Interviewer: What is the target, and where on it does the binder sit?

Designer: It is a cupin domain-containing protein from Actinomycetota; cupins share a small barrel built of β-strands. The site mixes greasy residues (F19, F54, I123), positive ones (K18, R31, R32) and polar or acidic ones (H56, Y65, E63, E118). Every structure and every outcome we discuss is computed, not measured, so real binding remains unknown.

Interviewer: Here are the two sequences, numbered straight along each chain.

Target: MSKYTILNLGDVENVAPKFQMPEGMDVRFPRRDLGCTLGGVGVEKLPPGVRQPFGHTHSRQEEIYVIAEGSGRIKLDDEVHELRPWDILRIGPGVMRNLEAGSDGITVIAFGAPLGEENDGEIVPGWWTD

Starting nanobody: QVQLQESGGGLVQPGGSLRLSCAASGRLSPIYVNSWFRQAPGKEREFVATAIFFLGKIFYADSVQGRFTVSRDNAKNTVYLQMNSLKPEDTAVYYCAIRAIYSDDYYSEYWGQGTQVTVSS

Backbone model:
């Protein structure tokens, strides 16, 4: 087993087309490419004005979001918060979350531990409505 | 761990129908894509259909469009391929595949072992 792995995100598959996500979304899951065993990381890029088509929650996993580029909004349970570059969020288990890009798009790095499993939460299509 | 088991294959005359089932054991994310593939002896695996149920989008290969229908029963954790107006060229082993997103950092792909469909007089 390798003690470390170094990758460039550009070499990790964009899986958004496989799930028919909204046009222009870029979703990459380097967790497997890195060989992560305790926690994971994903990187999601939303083009201007695009809202993730579902909200979701985890029953066990704690997540940290880092806003790497752009701006947007996030709905956390009943509250909507503005996001700007280098905002850092901790999202505990049980919190429903749903992201929307602002006029310049948004890039989010999401870390999570323990590793996500098949039974770790709920996903609600169309959860965030205005 | 999710495992997929296909069933419902068999021998049928041209023009007949079969319904294939793909049952998932274990807990499957509600954000998944079901795809069906088939492989005849000596040929490469061929795309048949893909369903993105959570978006209401379903796509079929041209060769099966209008004859095959994908559906699901969430209570049974099962997806189906209804095959109507079967032709000898539909003869193949049919495979169910599911890709499921579980978190912001993780997805999995699962494959069944396949079920034989034979269309002959």
């Amino acid at each position: 087993m390798s003690k470390y792995t170094i990758l460039n995100l550009g070499d990790v598959e964009n899986v958004a087309p496989k799930f028919q996500m909204p046009e222009g979304m870029d979703v990459r899951f380097p967790r497997r490419d890195l060989g992560c065993t305790l926690g994971g990381v994903g990187v999601e890029k939303l083009p201007p004005g695009v809202r993730q088509p579902f909200g979701h929650t985890h029953s066990r996993q704690e997540e940290i979001y880092v806003i790497a580029e752009g701006s947007g909004r996030i709905k956390l349970d009943d509250e909507v918060h503005e996001l700007r570059p280098w905002d850092i969020l901790r999202i505990g288990p049980g919190v429903m979350r749903n992201l929307e890009a602002g006029s310049d798009g948004i890039t989010v790095i999401a870390f999570g531990a323990p590793l996500g499993e098949e039974n770790d939460g709920e996903i609600v299509p169309g959860w965030w409505t205005d | 761990q999710v495992q997929l088991q296909e069933s419902g294959g068999g021998l049928v005359q041209p023009g007949g129908s079969l319904r294939l089932s793909c049952a998932a054991s274990g807990r499957l994310s509600p954000i998944y894509v079901n795809s069906w593939f088939r492989q005849a002896p000596g040929k490469e695996r061929e795309f048949v259909a893909t369903a993105i149920f959570f978006l209401g989008k379903i796509f079929y290969a041209d060769s099966v469009q209008g004859r095959f229908t994908v559906s699901r029963d969430n209570a049974k954790n099962t997806v189906y391929l209804q095959m109507n107006s079967l032709k000898p060229e539909d003869t193949a082993v049919y495979y169910c595949a599911i890709r499921a997103i579980y978190s912001d950092d993780y997805y999995s792909e699962y494959w069944g072992q396949g079920t034989q469909v034979t269309v002959s007089s």

Interviewer: The starting design is the first incumbent. Its Y102, in CDR3, lies against the target's E118. Is Y102G harmful or helpful?

Designer: Harmful, apparently: the prediction ranks it plainly worse, and the incumbent stays. Y102 rests on E118, whereas with G102 the model finds no placement it trusts. Glycine has no side chain to offer E118, which probably contributes.

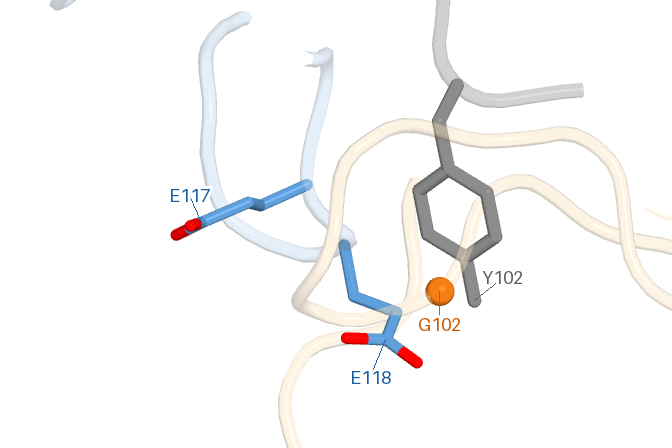
Y102G laid onto the earlier design's pose, with the old side chain in gray, the new one in orange and the target's E117 and E118 in blue. The close-ups each come from a single predicted structure, whose polar contacts are dashed; the description keeps to bonds found in a majority of the models.

Interviewer: Would Y102S likely compromise the hold of the binder on the target?

Designer: Yes, likely compromising it; the design is predicted to be worse, and the incumbent stands. Again the contact with E118 gives way to an unreliable pose. Serine is polar but small, so it probably cannot cover what the tyrosine ring covers.

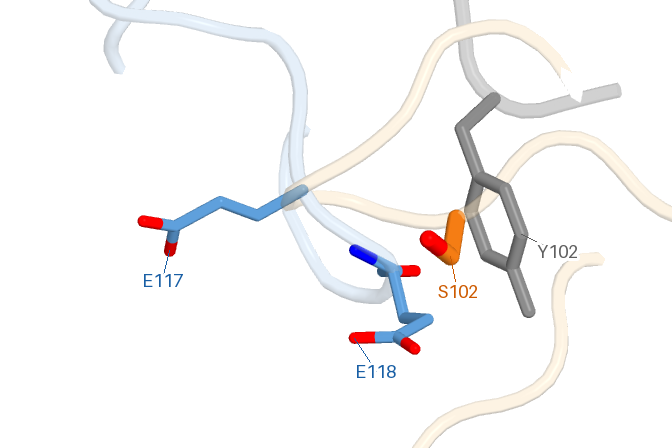
Y102S laid onto the earlier design's pose, with the target's E117 and E118.

Interviewer: Next is Y106, also in CDR3, which lies on the target's R31 and R32. Tell me whether the Y106D variant gains or loses affinity for the target.

Designer: It gains affinity, by a large margin in the prediction, and becomes the incumbent. Y106 only packs against the two arginines; D106 forms salt bridges with both. A negative charge facing two positive ones is the likely reason. The neighboring D105 gives up its own salt bridge with R31 in the process.

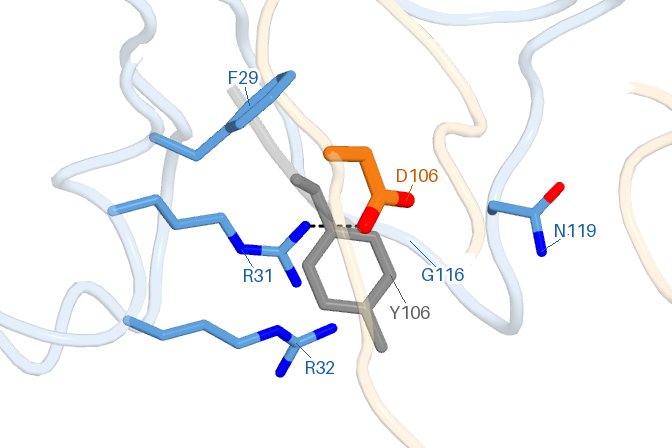
Y106D beside the target's F29, R31, R32, G116 and N119.

Interviewer: Now three replacements together: L55T in CDR2, with I101L and D104I in CDR3. Is L55T/I101L/D104I harmful or helpful?

Designer: Harmful, apparently, and severely so in the prediction; the incumbent stays. T55 still touches Q20, and L101 actually reaches more greasy residues than I101 did, adding F54 and I123 to F19 and F29. D104, though, hydrogen-bonds to H56 and Y65, and I104 cannot. That loss may matter, but the three changes are not separated.

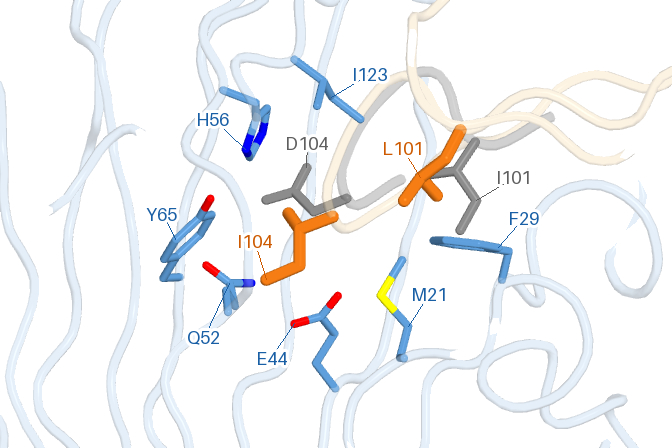
D104I and I101L beside the target's M21, F29, E44, Q52, H56, Y65 and I123.

Interviewer: Would I31K/R99Y/I101P, with one change in CDR1 and two in CDR3, likely compromise the hold of the binder on the target?

Designer: Yes, likely compromising it, and badly; the incumbent is kept. I31 nestles against F19, F54 and I123, R99 lies on K18 and F19, and I101 meets F19 and F29. With all three replaced, no dependable pose emerges. A charged lysine suits a greasy pocket poorly, but the blame cannot be divided.

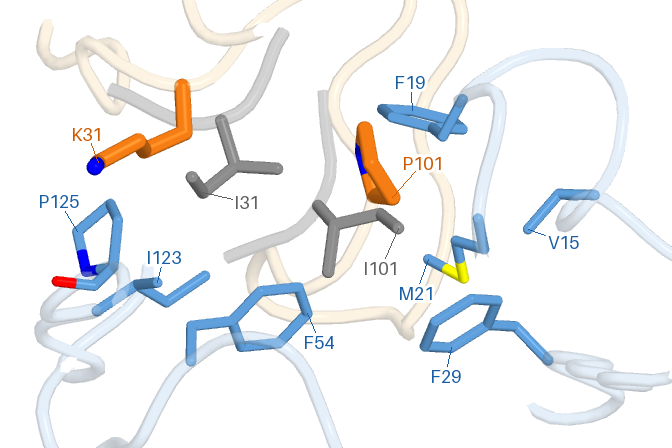
I31K and I101P laid onto the earlier design's pose, with the target's V15, F19, M21, F29, F54, I123 and P125.

Interviewer: Back to Y102, which in this incumbent touches the target's N119. Tell me whether the Y102I variant gains or loses affinity for the target.

Designer: It loses affinity, heavily, according to the prediction, so the incumbent remains. The contact with N119 goes, along with any confident pose. Isoleucine has bulk but neither a ring nor a hydroxyl. Still, one modest contact does not explain so large a drop.

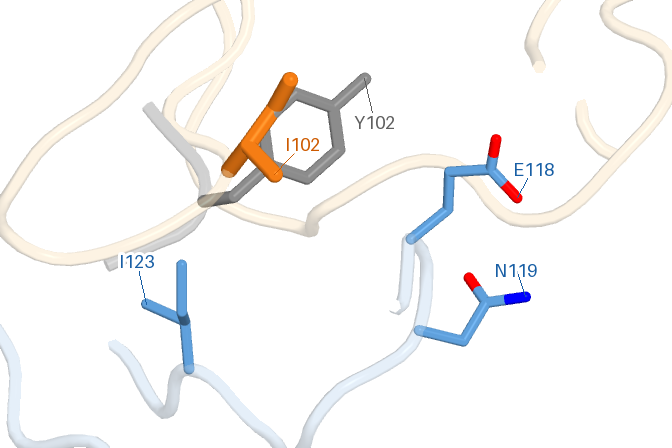
Y102I beside the target's E118, N119 and I123.

Interviewer: R99 packs on F19 but sits close to K18, a like charge. Is R99K harmful or helpful?

Designer: Harmful, apparently, with a large predicted loss; the incumbent holds. The model no longer places the binder with confidence. Lysine keeps the positive charge near K18, so the replacement brings no relief there, but the contacts do not show why it fares so much worse than arginine.

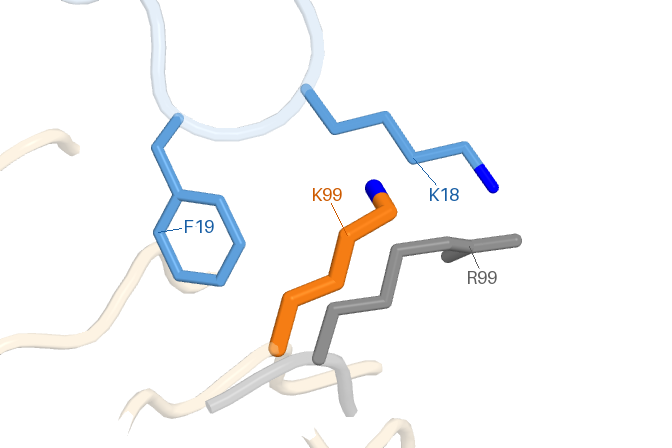
R99K beside the target's K18 and F19.

Interviewer: Would I31L/F59W/D106Y, touching CDR1, CDR2 and CDR3 in turn, likely compromise the hold of the binder on the target?

Designer: Yes, likely compromising it; the design is predicted to be worse and is set aside. L31 keeps F54 and I123 but loses F19, while W59 stays on Q20 as F59 did. Y106 gives up the salt bridges to R31 and R32, though D105 regains one with R31. Losing the acid at 106 is a plausible cause, since Y106D alone showed the reverse effect, but the other two changes may contribute.

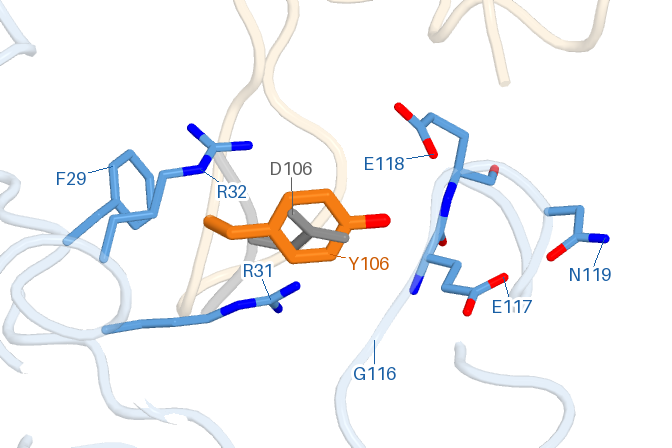
D106Y beside the target's F29, R31, R32, G116, E117, E118 and N119.

Interviewer: V33 in CDR1 rests on F19. Tell me whether the V33A variant gains or loses affinity for the target.

Designer: Neither; predicted affinity is about the same, and the incumbent stays. A33 still touches F19. Both side chains are small and nonpolar, which probably explains the tolerance.

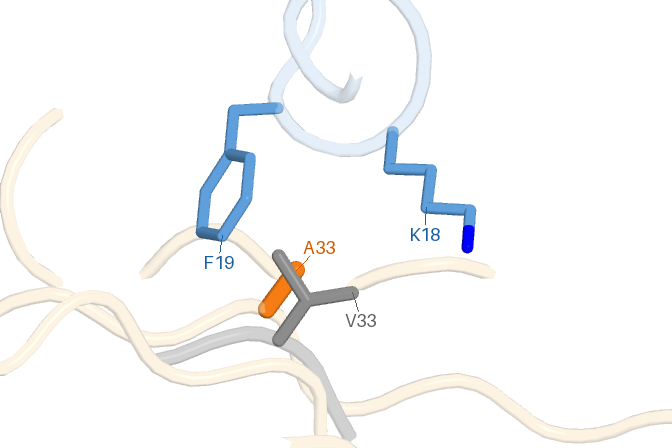
V33A beside the target's K18 and F19.

Interviewer: Position 99 again, with an aromatic this time. Is R99F harmful or helpful?

Designer: Helpful, apparently: the prediction ranks it better, and it becomes the incumbent. F99 keeps both contacts, K18 and F19, but no longer sets a positive charge beside K18. Removing that repulsion while offering F19 a ring is the likely benefit.

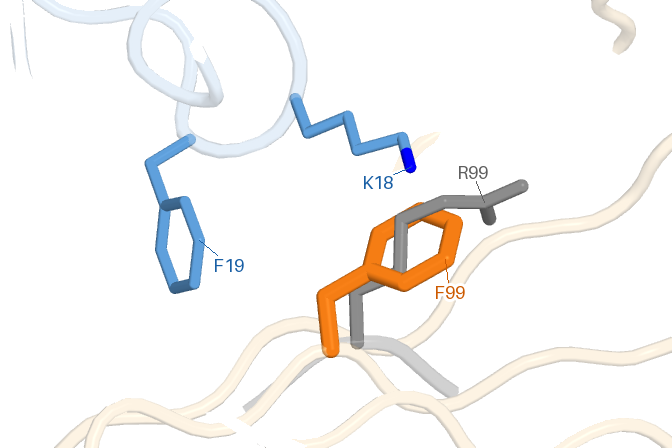
R99F beside the target's K18 and F19.

Interviewer: Would F54S/I101L/Y107N, one in CDR2 and two in CDR3, likely compromise the hold of the binder on the target?

Designer: Yes, likely compromising it, by a wide margin; the incumbent stays. The binder's F54 meets the target's own F54 and I123, I101 meets F19 and F29, and Y107 packs on V15, F19 and F29. The variant has no reliable pose. Two of the changes put small polar groups where aromatic rings met greasy residues, a likely handicap, though nothing here isolates either.

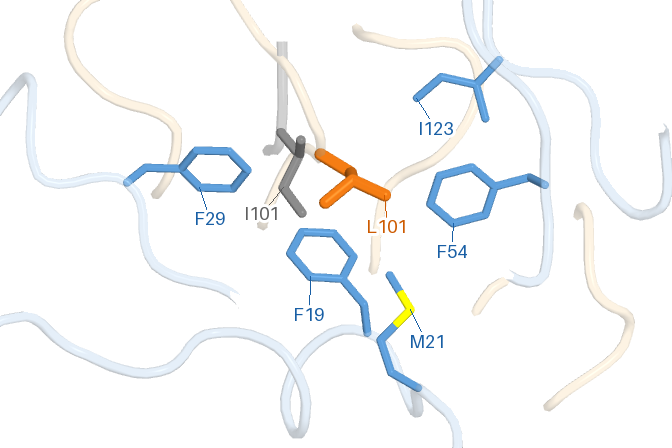
I101L beside the target's F19, M21, F29, F54 and I123.

Interviewer: Then Y107 alone. Tell me whether the Y107F variant gains or loses affinity for the target.

Designer: It loses affinity, in the prediction, and the incumbent is retained. F107 still packs on V15, F19 and F29, and its backbone still hydrogen-bonds to R32. Only the hydroxyl is gone, and the listed contacts do not reveal what it was doing.

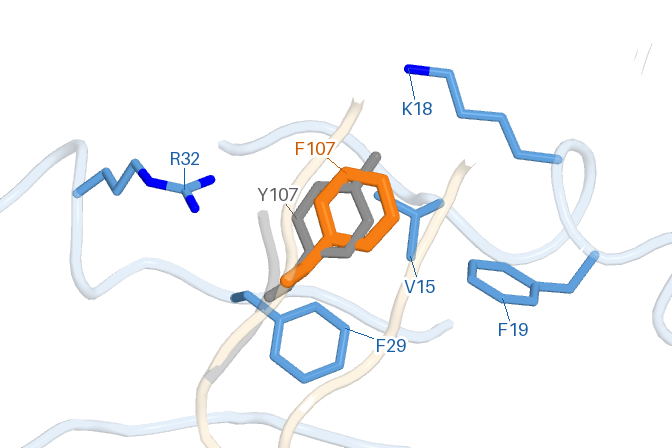
Y107F beside the target's V15, K18, F19, F29 and R32.

Interviewer: Another trio: L28T and P30S in CDR1, with D105W in CDR3. Is L28T/P30S/D105W harmful or helpful?

Designer: Helpful, apparently; it is predicted to be better and takes over as the incumbent. L28 had no steady contact and T28 just grazes N119, while S30 keeps I123 but drops G121. D105 had hydrogen bonds to V41, Q61 and G112, yet sat near the like-charged E63. W105 keeps only the bond to Q61 but spreads over R31, G39, G40, V41, G112, P114 and L115. That broad surface may well be the gain, though the trio was never split.

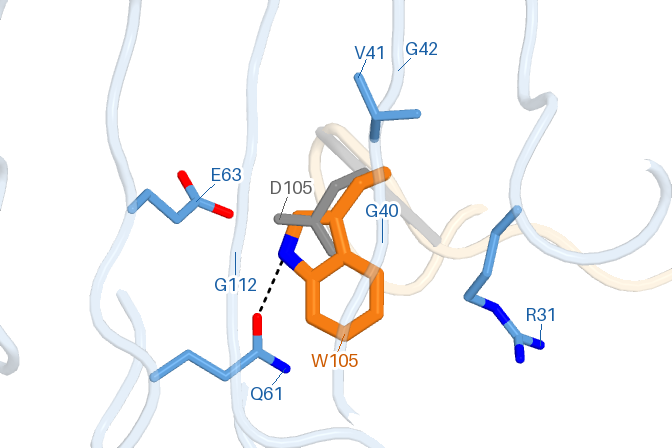
D105W beside the target's R31, G40, V41, G42, Q61, E63 and G112.

Interviewer: Would F99L likely compromise the hold of the binder on the target?

Designer: Yes, likely compromising it, with a large predicted loss; the incumbent stays. L99 still lies on K18 and F19. What disappears is the aromatic ring, which may be what F19 favors, but the contacts alone do not account for the size of the fall.

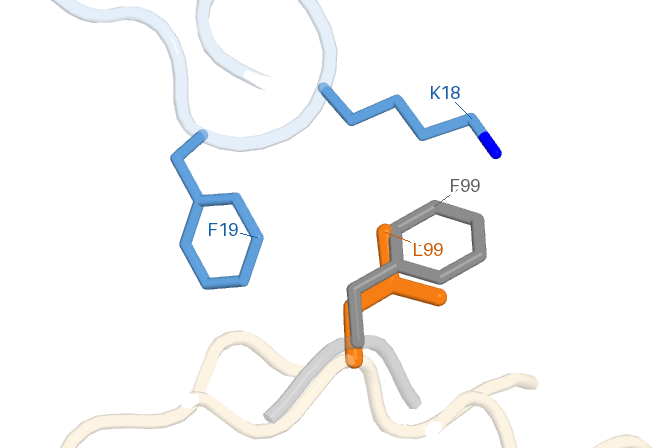
F99L beside the target's K18 and F19.

Interviewer: Tell me whether the I31E/D106T/Y110T variant, with one change in CDR1 and two in CDR3, gains or loses affinity for the target.

Designer: It loses affinity, and by a lot, in the prediction; the incumbent is unchanged. E31 keeps I123 but loses F19 and F54, and T106 loses the salt bridge with R31. Position 110 has no steady contact before or after. A charge among greasy residues and a missing acid beside R31 both look unfavorable, but their shares are unknown.

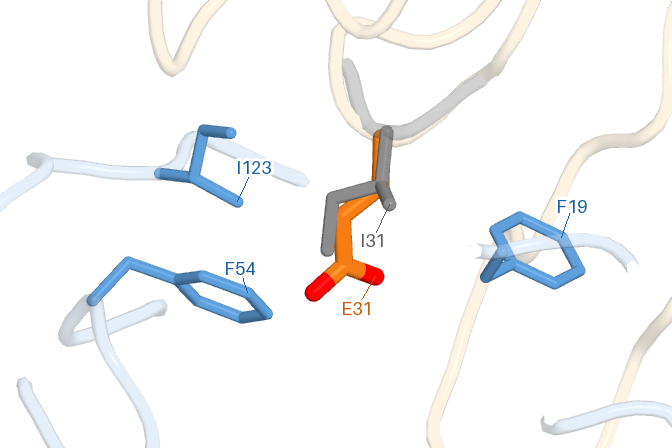
I31E beside the target's F19, F54 and I123.

Interviewer: So which design stands at the end?

Designer: The one carrying Y106D, R99F and L28T/P30S/D105W, predicted to be far better than the starting design.

Best design: QVQLQESGGGLVQPGGSLRLSCAASGRTSSIYVNSWFRQAPGKEREFVATAIFFLGKIFYADSVQGRFTVSRDNAKNTVYLQMNSLKPEDTAVYYCAIFAIYSDWDYSEYWGQGTQVTVSS

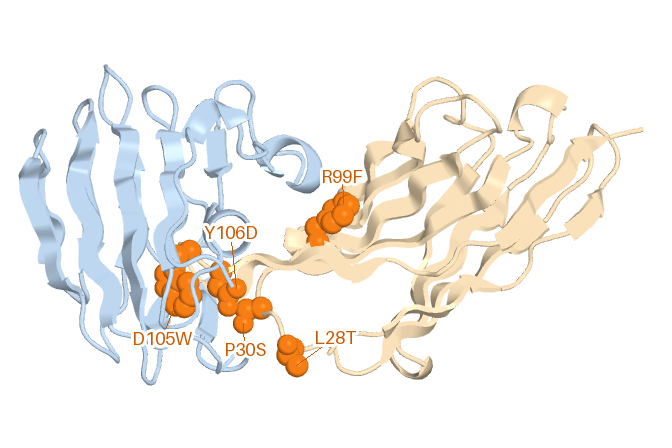
The whole complex, with the target in pale blue, the binder in pale orange and the side chains that differ from the start as orange spheres.

Interviewer: What does this target want from a binder?

Designer: The predictions favor a CDR3 that does most of the work. Position 106 wants an acid facing R31; tyrosine ranks lower there, and threonine appeared only in a losing combination. Position 99 wants phenylalanine over K18 and F19, since arginine, lysine and leucine all rank lower. Position 107 is best left as tyrosine, and so is 102, where glycine, serine and isoleucine all fail, for reasons the contacts leave unclear.

Interviewer: And where is the evidence weaker?

Designer: Tryptophan at 105 looks valuable for its broad contact, but it arrived with two other changes. Isoleucine at 31 and 101 suits the greasy patch around F19, and D104 suits H56 and Y65; their replacements lost only in company. Position 33 accepts valine or alanine. What to avoid, on these predictions, is a positive charge beside K18, the loss of the acid facing R31 and, more tentatively, charged side chains among F19, F54 and I123.